Researcher: This site on the N-acetyltransferase domain-containing protein from Pseudomonadota puts greasy side chains beside charged arginines and exposed loop backbone. A binder has to cover the nonpolar surface without stranding the polar groups.

The target is: MTGIQCLITPAWTPDVAHTLHPLDDEAAFAASFALMQQLRPHLSCPERYVAQLTRQTQQGYRLLGARDAERIVGLAGYRLQENLIYGRFVYIDDLVVTPDLQRSGLGAQLLDTVRAEALRLGCDHLVLDTGLHNALAQRFYFRCGLLSRGIHFCEDLRP

The starting 63-residue minibinder is: SRERDERARQLQEELADKVLDGDPSPEEVGSLFRQAADDPENVAMMALIYVNARAYKAEQAQQ

Modelled complex:
């Protein structure tokens, strides 16, 4: 299963707009673990997660968080990239909203904020992938203005 | 073009909405595919969207 569980956007009117902040230190990464684990259930160790995000940040990964009081209720992880297909672009690696807020428009708010940052950085494209079986996530992305253009292929190279 | 891409996106959205929120007739589905007929790449993506949305609904009906 999983990718995004926010099913109501892009015509959303937010019930409550959340303040969005960069999460850019180890304490903030640690605070994000429980919610990211909902998107990535294989994550089992907060310390390895924090170390991995620290490494990813060295390679251009950025994490955007939404808070409701002290609780992190939404996350968008993204990277500035460049290739011959898209030129300069932002790739969204992670997008997740806590289940109790998935119909609140927060997913669209997170996506819109990442889009605005991509525009500020001079990017030509905003890109992501979601699974073929994730029909609700696909609809969310269509409603947010994204077009499905291709099929993702992968090979597991582990021994 | 941007105009072609936005038309394609709207058709992808409408197809997903109709299948996920309803039970579209073969004529309703066919009409959407006919609207995309001049865009073979979009026809291919719409076919995948359709099949996967149908599979999702069938899976929900088994609950």
């Amino acid at each position: 299963m999983t990718g995004i569980q926010c099913l109501i956007t892009p015509a959303w009117t937010p019930d409550v707009a959340h303040t969005l902040h960069p999460l850019d230190d180890e304490a903030a990464f640690a605070a994000s673990f429980a919610l990211m684990q909902q998107l990535r259930p294989h994550l089992s160790c907060p310390e390895r997660y924090v170390a991995q995000l620290t490494r990813q940040t060295q390679q251009g990964y950025r994490l955007l968080g939404a808070r409701d009081a002290e609780r992190i209720v939404g996350l968008a992880g993204y990277r500035l990239q460049e290739n011959l297909i898209y030129g300069r672009f932002v790739y969204i690696d992670d997008l997740v909203v806590t289940p109790d807020l998935q119909r609140s428009g927060l997913g669209a708010q997170l996506l819109d904020t990442v889009r605005a940052e991509a525009l500020r950085l001079g990017c030509d494209h905003l890109v992501l992938d979601t699974g073929l079986h994730n029909a609700l996530a696909q609809r969310f992305y269509f409603r947010c203005g994204l077009l499905s253009r291709g099929i993702h292929f992968c090979e597991d190279l582990r021994p | 073009s941007r105009e072609r891409d936005e038309r394609a996106r709207q058709l992808q959205e409408e197809l997903a909405d109709k299948v996920l929120d309803g039970d579209p007739s073969p004529e309703e589905v066919g009409s959407l595919f006919r609207q995309a007929a001049d865009d073979p790449e979009n026809v291919a993506m719409m076919a995948l969207i359709y099949v996967n949305a149908r599979a999702y609904k069938a899976e929900q009906a088994q609950q």

How do they meet?

Modeller: Every structure here, and every gain, loss or tie, is computed rather than measured. On binder helix 1, Arg9 and Gln12 hydrogen-bond to the target's backbone, while Asp5, Asp17 and Asp21 pair with its arginines. Helix 3 adds mostly nonpolar contacts, and both helices touch target Phe142.

Researcher: In what direction, if any, does the binder mutation E41F move binding?

Modeller: Downward, in the prediction. Binder Glu41, on helix 3, only grazes target Arg149. Phenylalanine finds no lasting partner, and binder Met45 loses its own contact with that arginine, which may explain the decline.

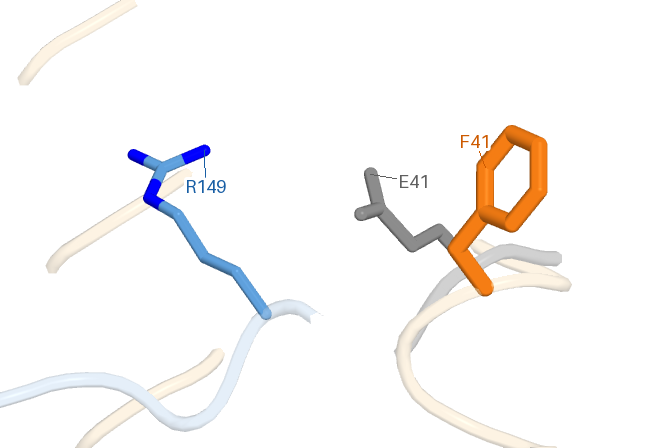
E41F near target Arg149, with the old side chain gray, the new one orange and the target blue. The close-ups each come from a single predicted structure, whose polar contacts are dashed; some don't hold up in repeat predictions, and the text doesn't count them.

Researcher: If A8K, E13S, M45L and L48Y are the only differences from the running best, does binding stay the same?

Modeller: No, it is predicted to fall sharply. Originally, binder Ala8 brushes target Leu147, Glu13 meets target Phe142 and Arg143, and Met45 and Leu48 cover the target loop from Ser148 to Ile151. The candidate cannot be placed reliably, and no single mutation can take the blame.

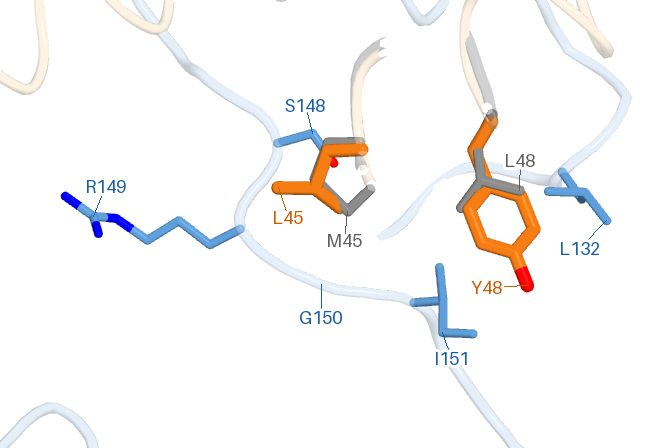
M45L and L48Y with target Leu132 and Ser148 through Ile151.

Researcher: Does combining A8F, E41Y, I49V and Y56R help or hurt?

Modeller: It hurts predicted binding badly. Binder Ala8 and Glu41 are marginal contacts, but Ile49 rests against target Phe142, and Tyr56 against target Ala135 and Leu136. Disturbing that nonpolar cover could matter, though without a trustworthy bound structure the cause stays open.

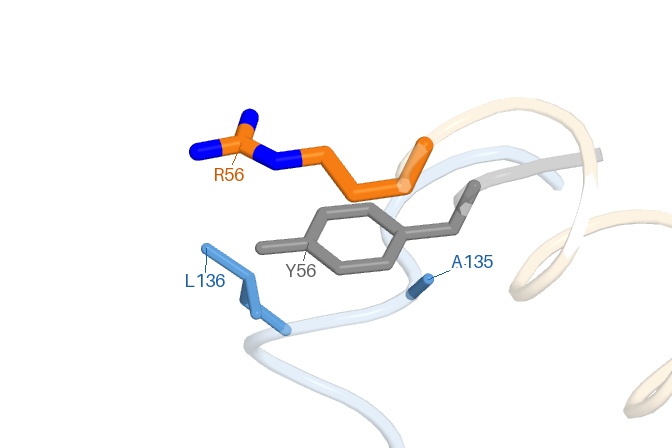
Y56R beside target Ala135 and Leu136.

Researcher: With E41I, would the binder hold on more firmly?

Modeller: No, the modelled grip is about as firm as before. Isoleucine skims target Arg149 just as glutamate does, and binder Leu48 loses touch with target Ile151 at no evident cost. The starting design remains the running best.

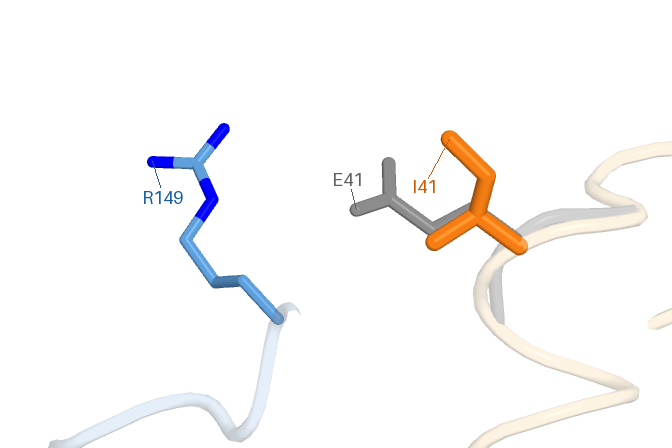
E41I beside target Arg149.

Researcher: Which way, if at all, does A55R shift binding?

Modeller: The computed shift is downward. Neither alanine nor arginine at this helix 3 position keeps a contact with the target, so the contacts do not explain the loss.

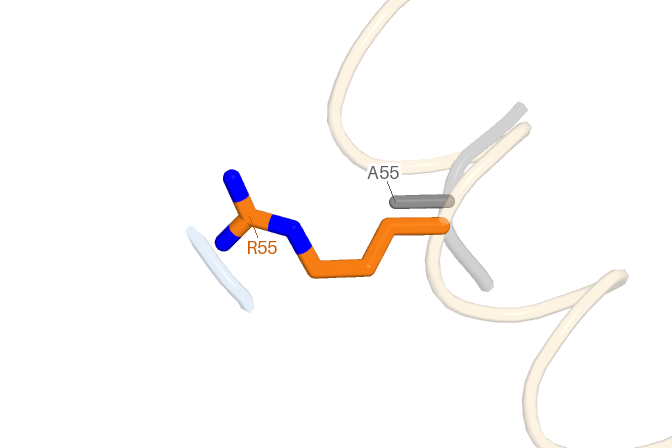
A55R, with no target residue close enough to show.

Researcher: With E13L alone, is binding unchanged?

Modeller: No, it is predicted to increase, and this candidate becomes the running best. Like glutamate, leucine on helix 1 lies against target Phe142 and Arg143, but it probably suits the aromatic ring and the arginine's hydrocarbon stem better. The gain comes although binder Asp5 loses target Leu147 and binder Asp21 loses its salt bridge to Arg143.

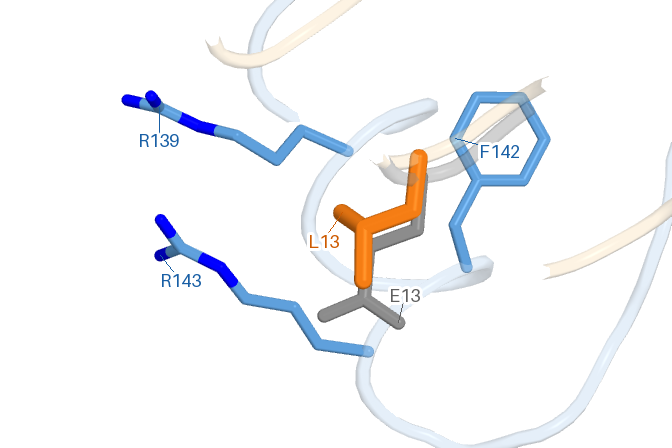
E13L among target Arg139, Phe142 and Arg143.

Researcher: On that background, does R9M help or hurt?

Modeller: It hurts greatly, by the prediction. Binder Arg9 hydrogen-bonds to the backbone of target Phe142 and lies along Gly145, Leu146 and Leu147. Methionine cannot donate that bond and retains only Gly145 and Leu147. New contacts from binder Asp5, Ala8 and Gln12 to Leu147 apparently cannot compensate.

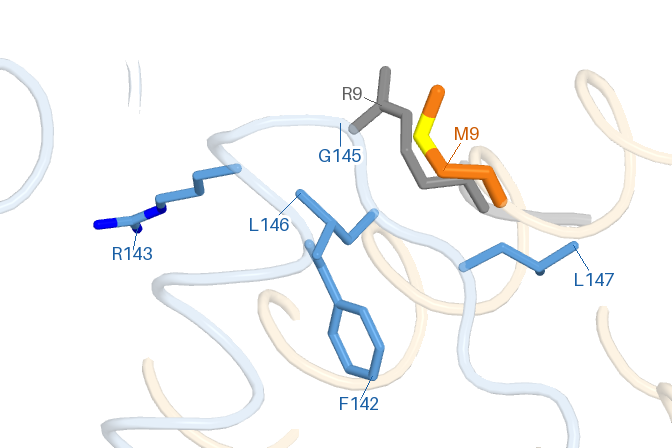
R9M with target Phe142, Arg143 and Gly145 through Leu147.

Researcher: Would N52A give a firmer hold?

Modeller: Yes, a firmer hold is expected, and the mutation is carried forward. In the running best, Asn52 on helix 3 touches target Leu132; alanine meets target His133 instead. Binder Gln12 gains target Leu147, while binder Tyr56 loses target Ala135. A smaller side chain may let the helix settle more comfortably.

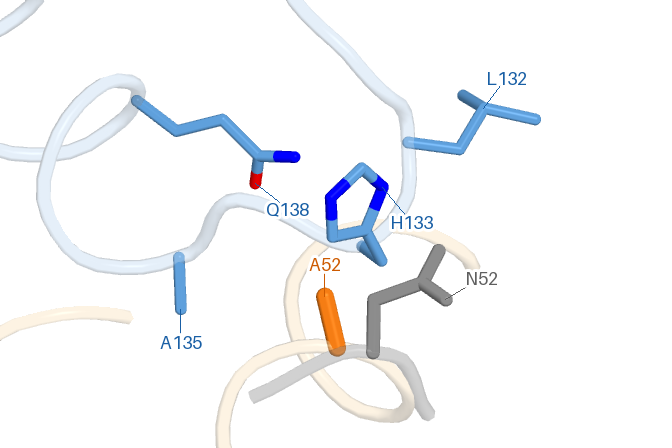
N52A near target Leu132, His133, Ala135 and Gln138.

Researcher: In what direction does Y56E move binding?

Modeller: In neither; predicted binding stays about level. Binder Tyr56 touches target Leu136, and glutamate reaches both Leu136 and Ala135. Binder Ala52 also gains Ala135, while Gln12 loses target Leu147. The aromatic ring seems dispensable, but the running best keeps it.

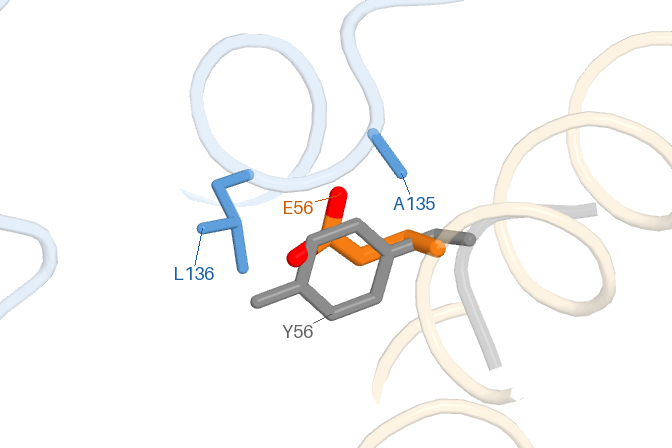
Y56E beside target Ala135 and Leu136.

Researcher: If I49T is the only difference, does binding remain the same?

Modeller: Yes, roughly the same in the model, so the running best stands. Threonine, branched like isoleucine but smaller and polar, preserves the contact with target Phe142. Binder Ala52 and Tyr56 both pick up target Ala135 without a clear benefit.

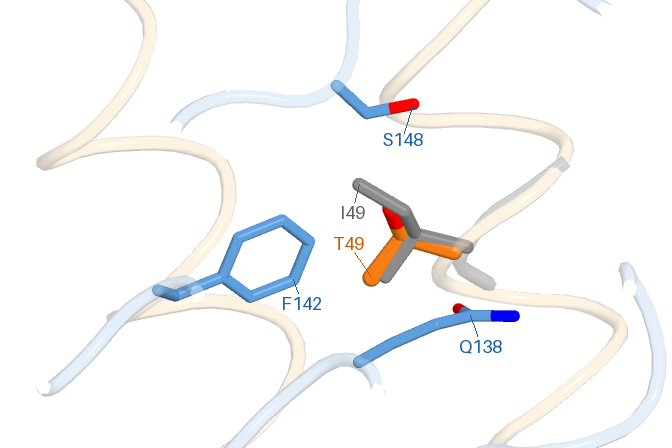
I49T with target Gln138, Phe142 and Ser148.

Researcher: Does Q12M help or hurt?

Modeller: Neither, as computed, and it is not kept. Methionine retains glutamine's contacts with target Phe142, Leu147 and Ser148 but forfeits the hydrogen bond to Ser148's backbone. Binder Glu41 and Asn42 engage target Arg149, while binder Ala16 and Met45 lose target Phe142 and Gly150, respectively. These changes may cancel out.

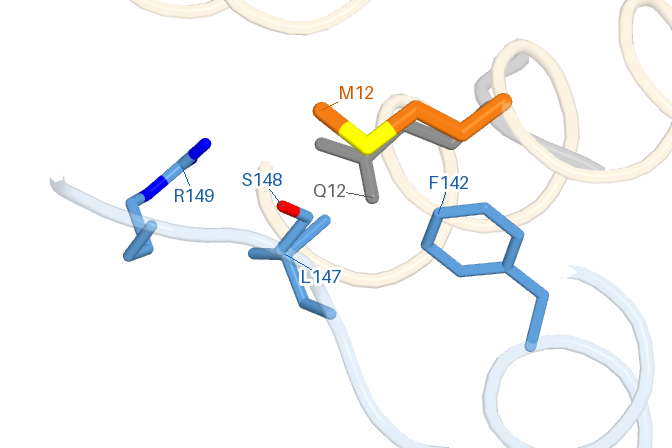
Q12M with target Phe142, Leu147, Ser148 and Arg149.

Researcher: Would the binder grip more tightly with D17W?

Modeller: No, the predicted grip is much weaker. Asp17 on helix 1 forms salt bridges with target Arg139 and Arg143. Tryptophan leans against both but offers no negative charge, which suggests that these arginines need a charged partner more than they need covering.

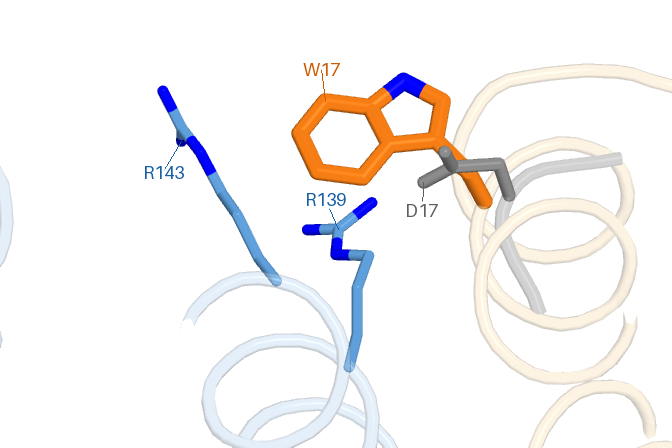
D17W beside target Arg139 and Arg143.

Researcher: Which way does R9E take binding?

Modeller: Steeply downward, in the prediction. Glutamate loses the bond to target Phe142's backbone and touches only Gly145. Binder Leu20 also loses target Leu136, though Asp21 regains target Arg143. A backbone carbonyl needs a hydrogen-bond donor, and the shorter, acidic side chain seems to supply neither that nor arginine's reach along the loop.

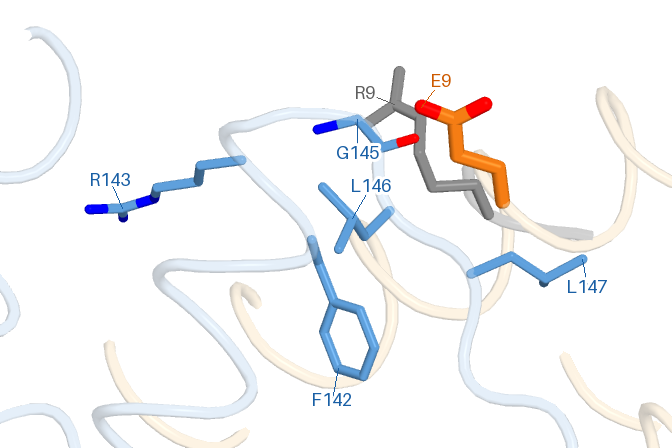
R9E with target Phe142, Arg143 and Gly145 through Leu147.

Researcher: With R9Q, A16L, M45L and Y56K together, does binding hold steady?

Modeller: No, a large decrease is predicted. Binder Gln9 keeps the backbone bond but loses target Leu146. Leu16 extends from target Phe142 to Gln138 and Arg139, Leu45 loses target Ser148, and Lys56 trades target Leu136 for Ala135. Binder Gln12, Leu20 and Ala52 shed contacts too. No mutation is isolated, although losing Leu146 is common to the methionine, glutamate and glutamine replacements of Arg9.

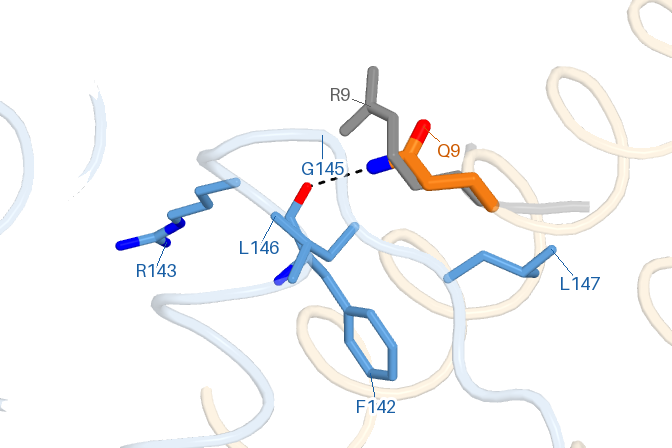
R9Q with target Phe142, Arg143 and Gly145 through Leu147.

Researcher: Do E41G, I49T, A55Q and Y56E together help or hurt?

Modeller: They help predicted binding, and all enter the running best. Binder Thr49 keeps target Phe142 and now hydrogen-bonds to Gln138. Gly41 gives up the salt bridge that Glu41 makes with target Arg149 in the preceding best. Gln55 stays clear of the target, and Glu56 retains target Leu136. Binder Ala16 and Ala52 gain target Arg139 and Ala135, respectively, while Gln12 loses target Leu147. The new bond may contribute, but I49T and Y56E are each neutral alone, so the credit belongs to the combination.

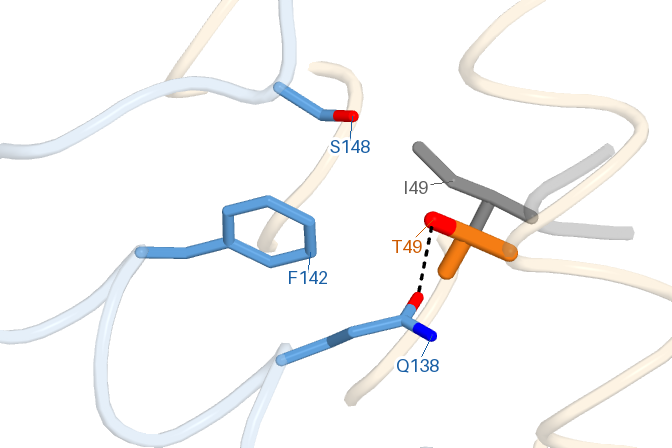
I49T near target Gln138, Phe142 and Ser148.

Researcher: Would D5N, D17N, A52V and A53G make the hold firmer?

Modeller: No, far less firm, as modelled. Binder Asn5 swaps a salt bridge with target Arg149 for a hydrogen bond. Asn17 replaces the bridges to target Arg139 and Arg143 with a hydrogen bond to Arg139 alone. Val52 still meets target His133 and Ala135, Gly53 remains peripheral, and Thr49 loses its bond to target Gln138. Lost charge pairing is a plausible cause, but glycine can also loosen a helix, and the effects cannot be separated.

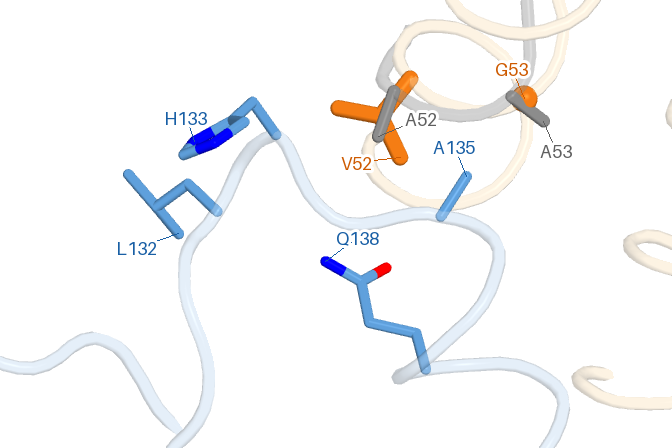
A52V and A53G near target Leu132, His133, Ala135 and Gln138.

Researcher: In what direction, if any, does L20R move binding?

Modeller: Far downward, by the prediction. Leu20 on helix 1 nestles against target Ala135, Leu136 and Arg139. With arginine, no dependable bound arrangement emerges. Presumably a positive charge is unwelcome on a nonpolar patch bordered by another arginine.

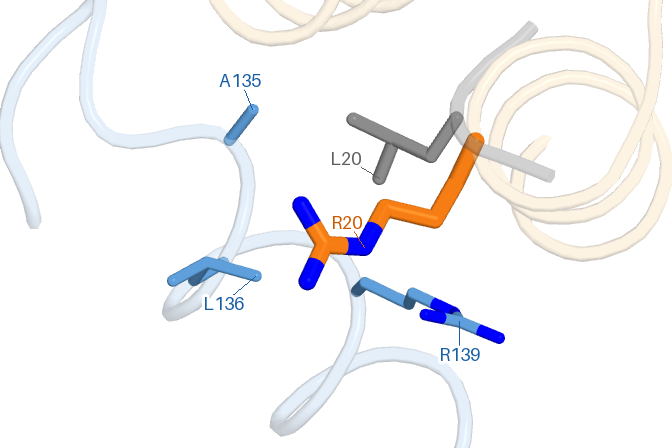
L20R with target Ala135, Leu136 and Arg139.

Researcher: Which design comes out best overall?

Modeller: The one carrying E13L, E41G, I49T, N52A, A55Q and Y56E. Its predicted binding is far better than the starting design's, and its interface is modelled with confidence.

Its sequence is: SRERDERARQLQLELADKVLDGDPSPEEVGSLFRQAADDPGNVAMMALTYVAARQEKAEQAQQ

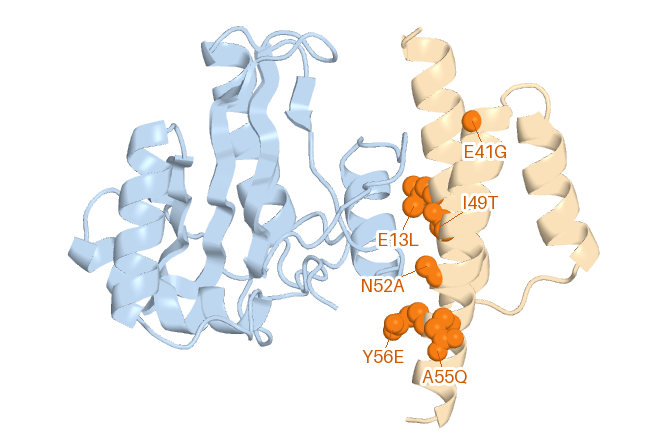
The final complex, with the target pale blue, the binder pale orange and the changed side chains as orange spheres.

Researcher: What does this target want from a binder?

Modeller: On binder helix 1, the predictions favor arginine at 9, bonding to backbone and lying along the target loop; aspartate at 17, facing target Arg139 and Arg143; and leucines at 13 and 20, covering target Phe142 and the Ala135–Leu136 patch. Position 12 tolerates either glutamine or methionine.

On helix 3, they favor a small alanine at 52 and accept isoleucine or threonine at 49 and tyrosine or glutamate at 56. Binder Asp5 and Met45 keep their contacts with the target loop, though neither is tested alone.

They argue against replacing Arg9, trading Asp17's charge for bulk, or putting arginine at 20. Even at the margins, phenylalanine at 41 and arginine at 55 lower predicted binding, so a position with little target contact is not automatically free to change.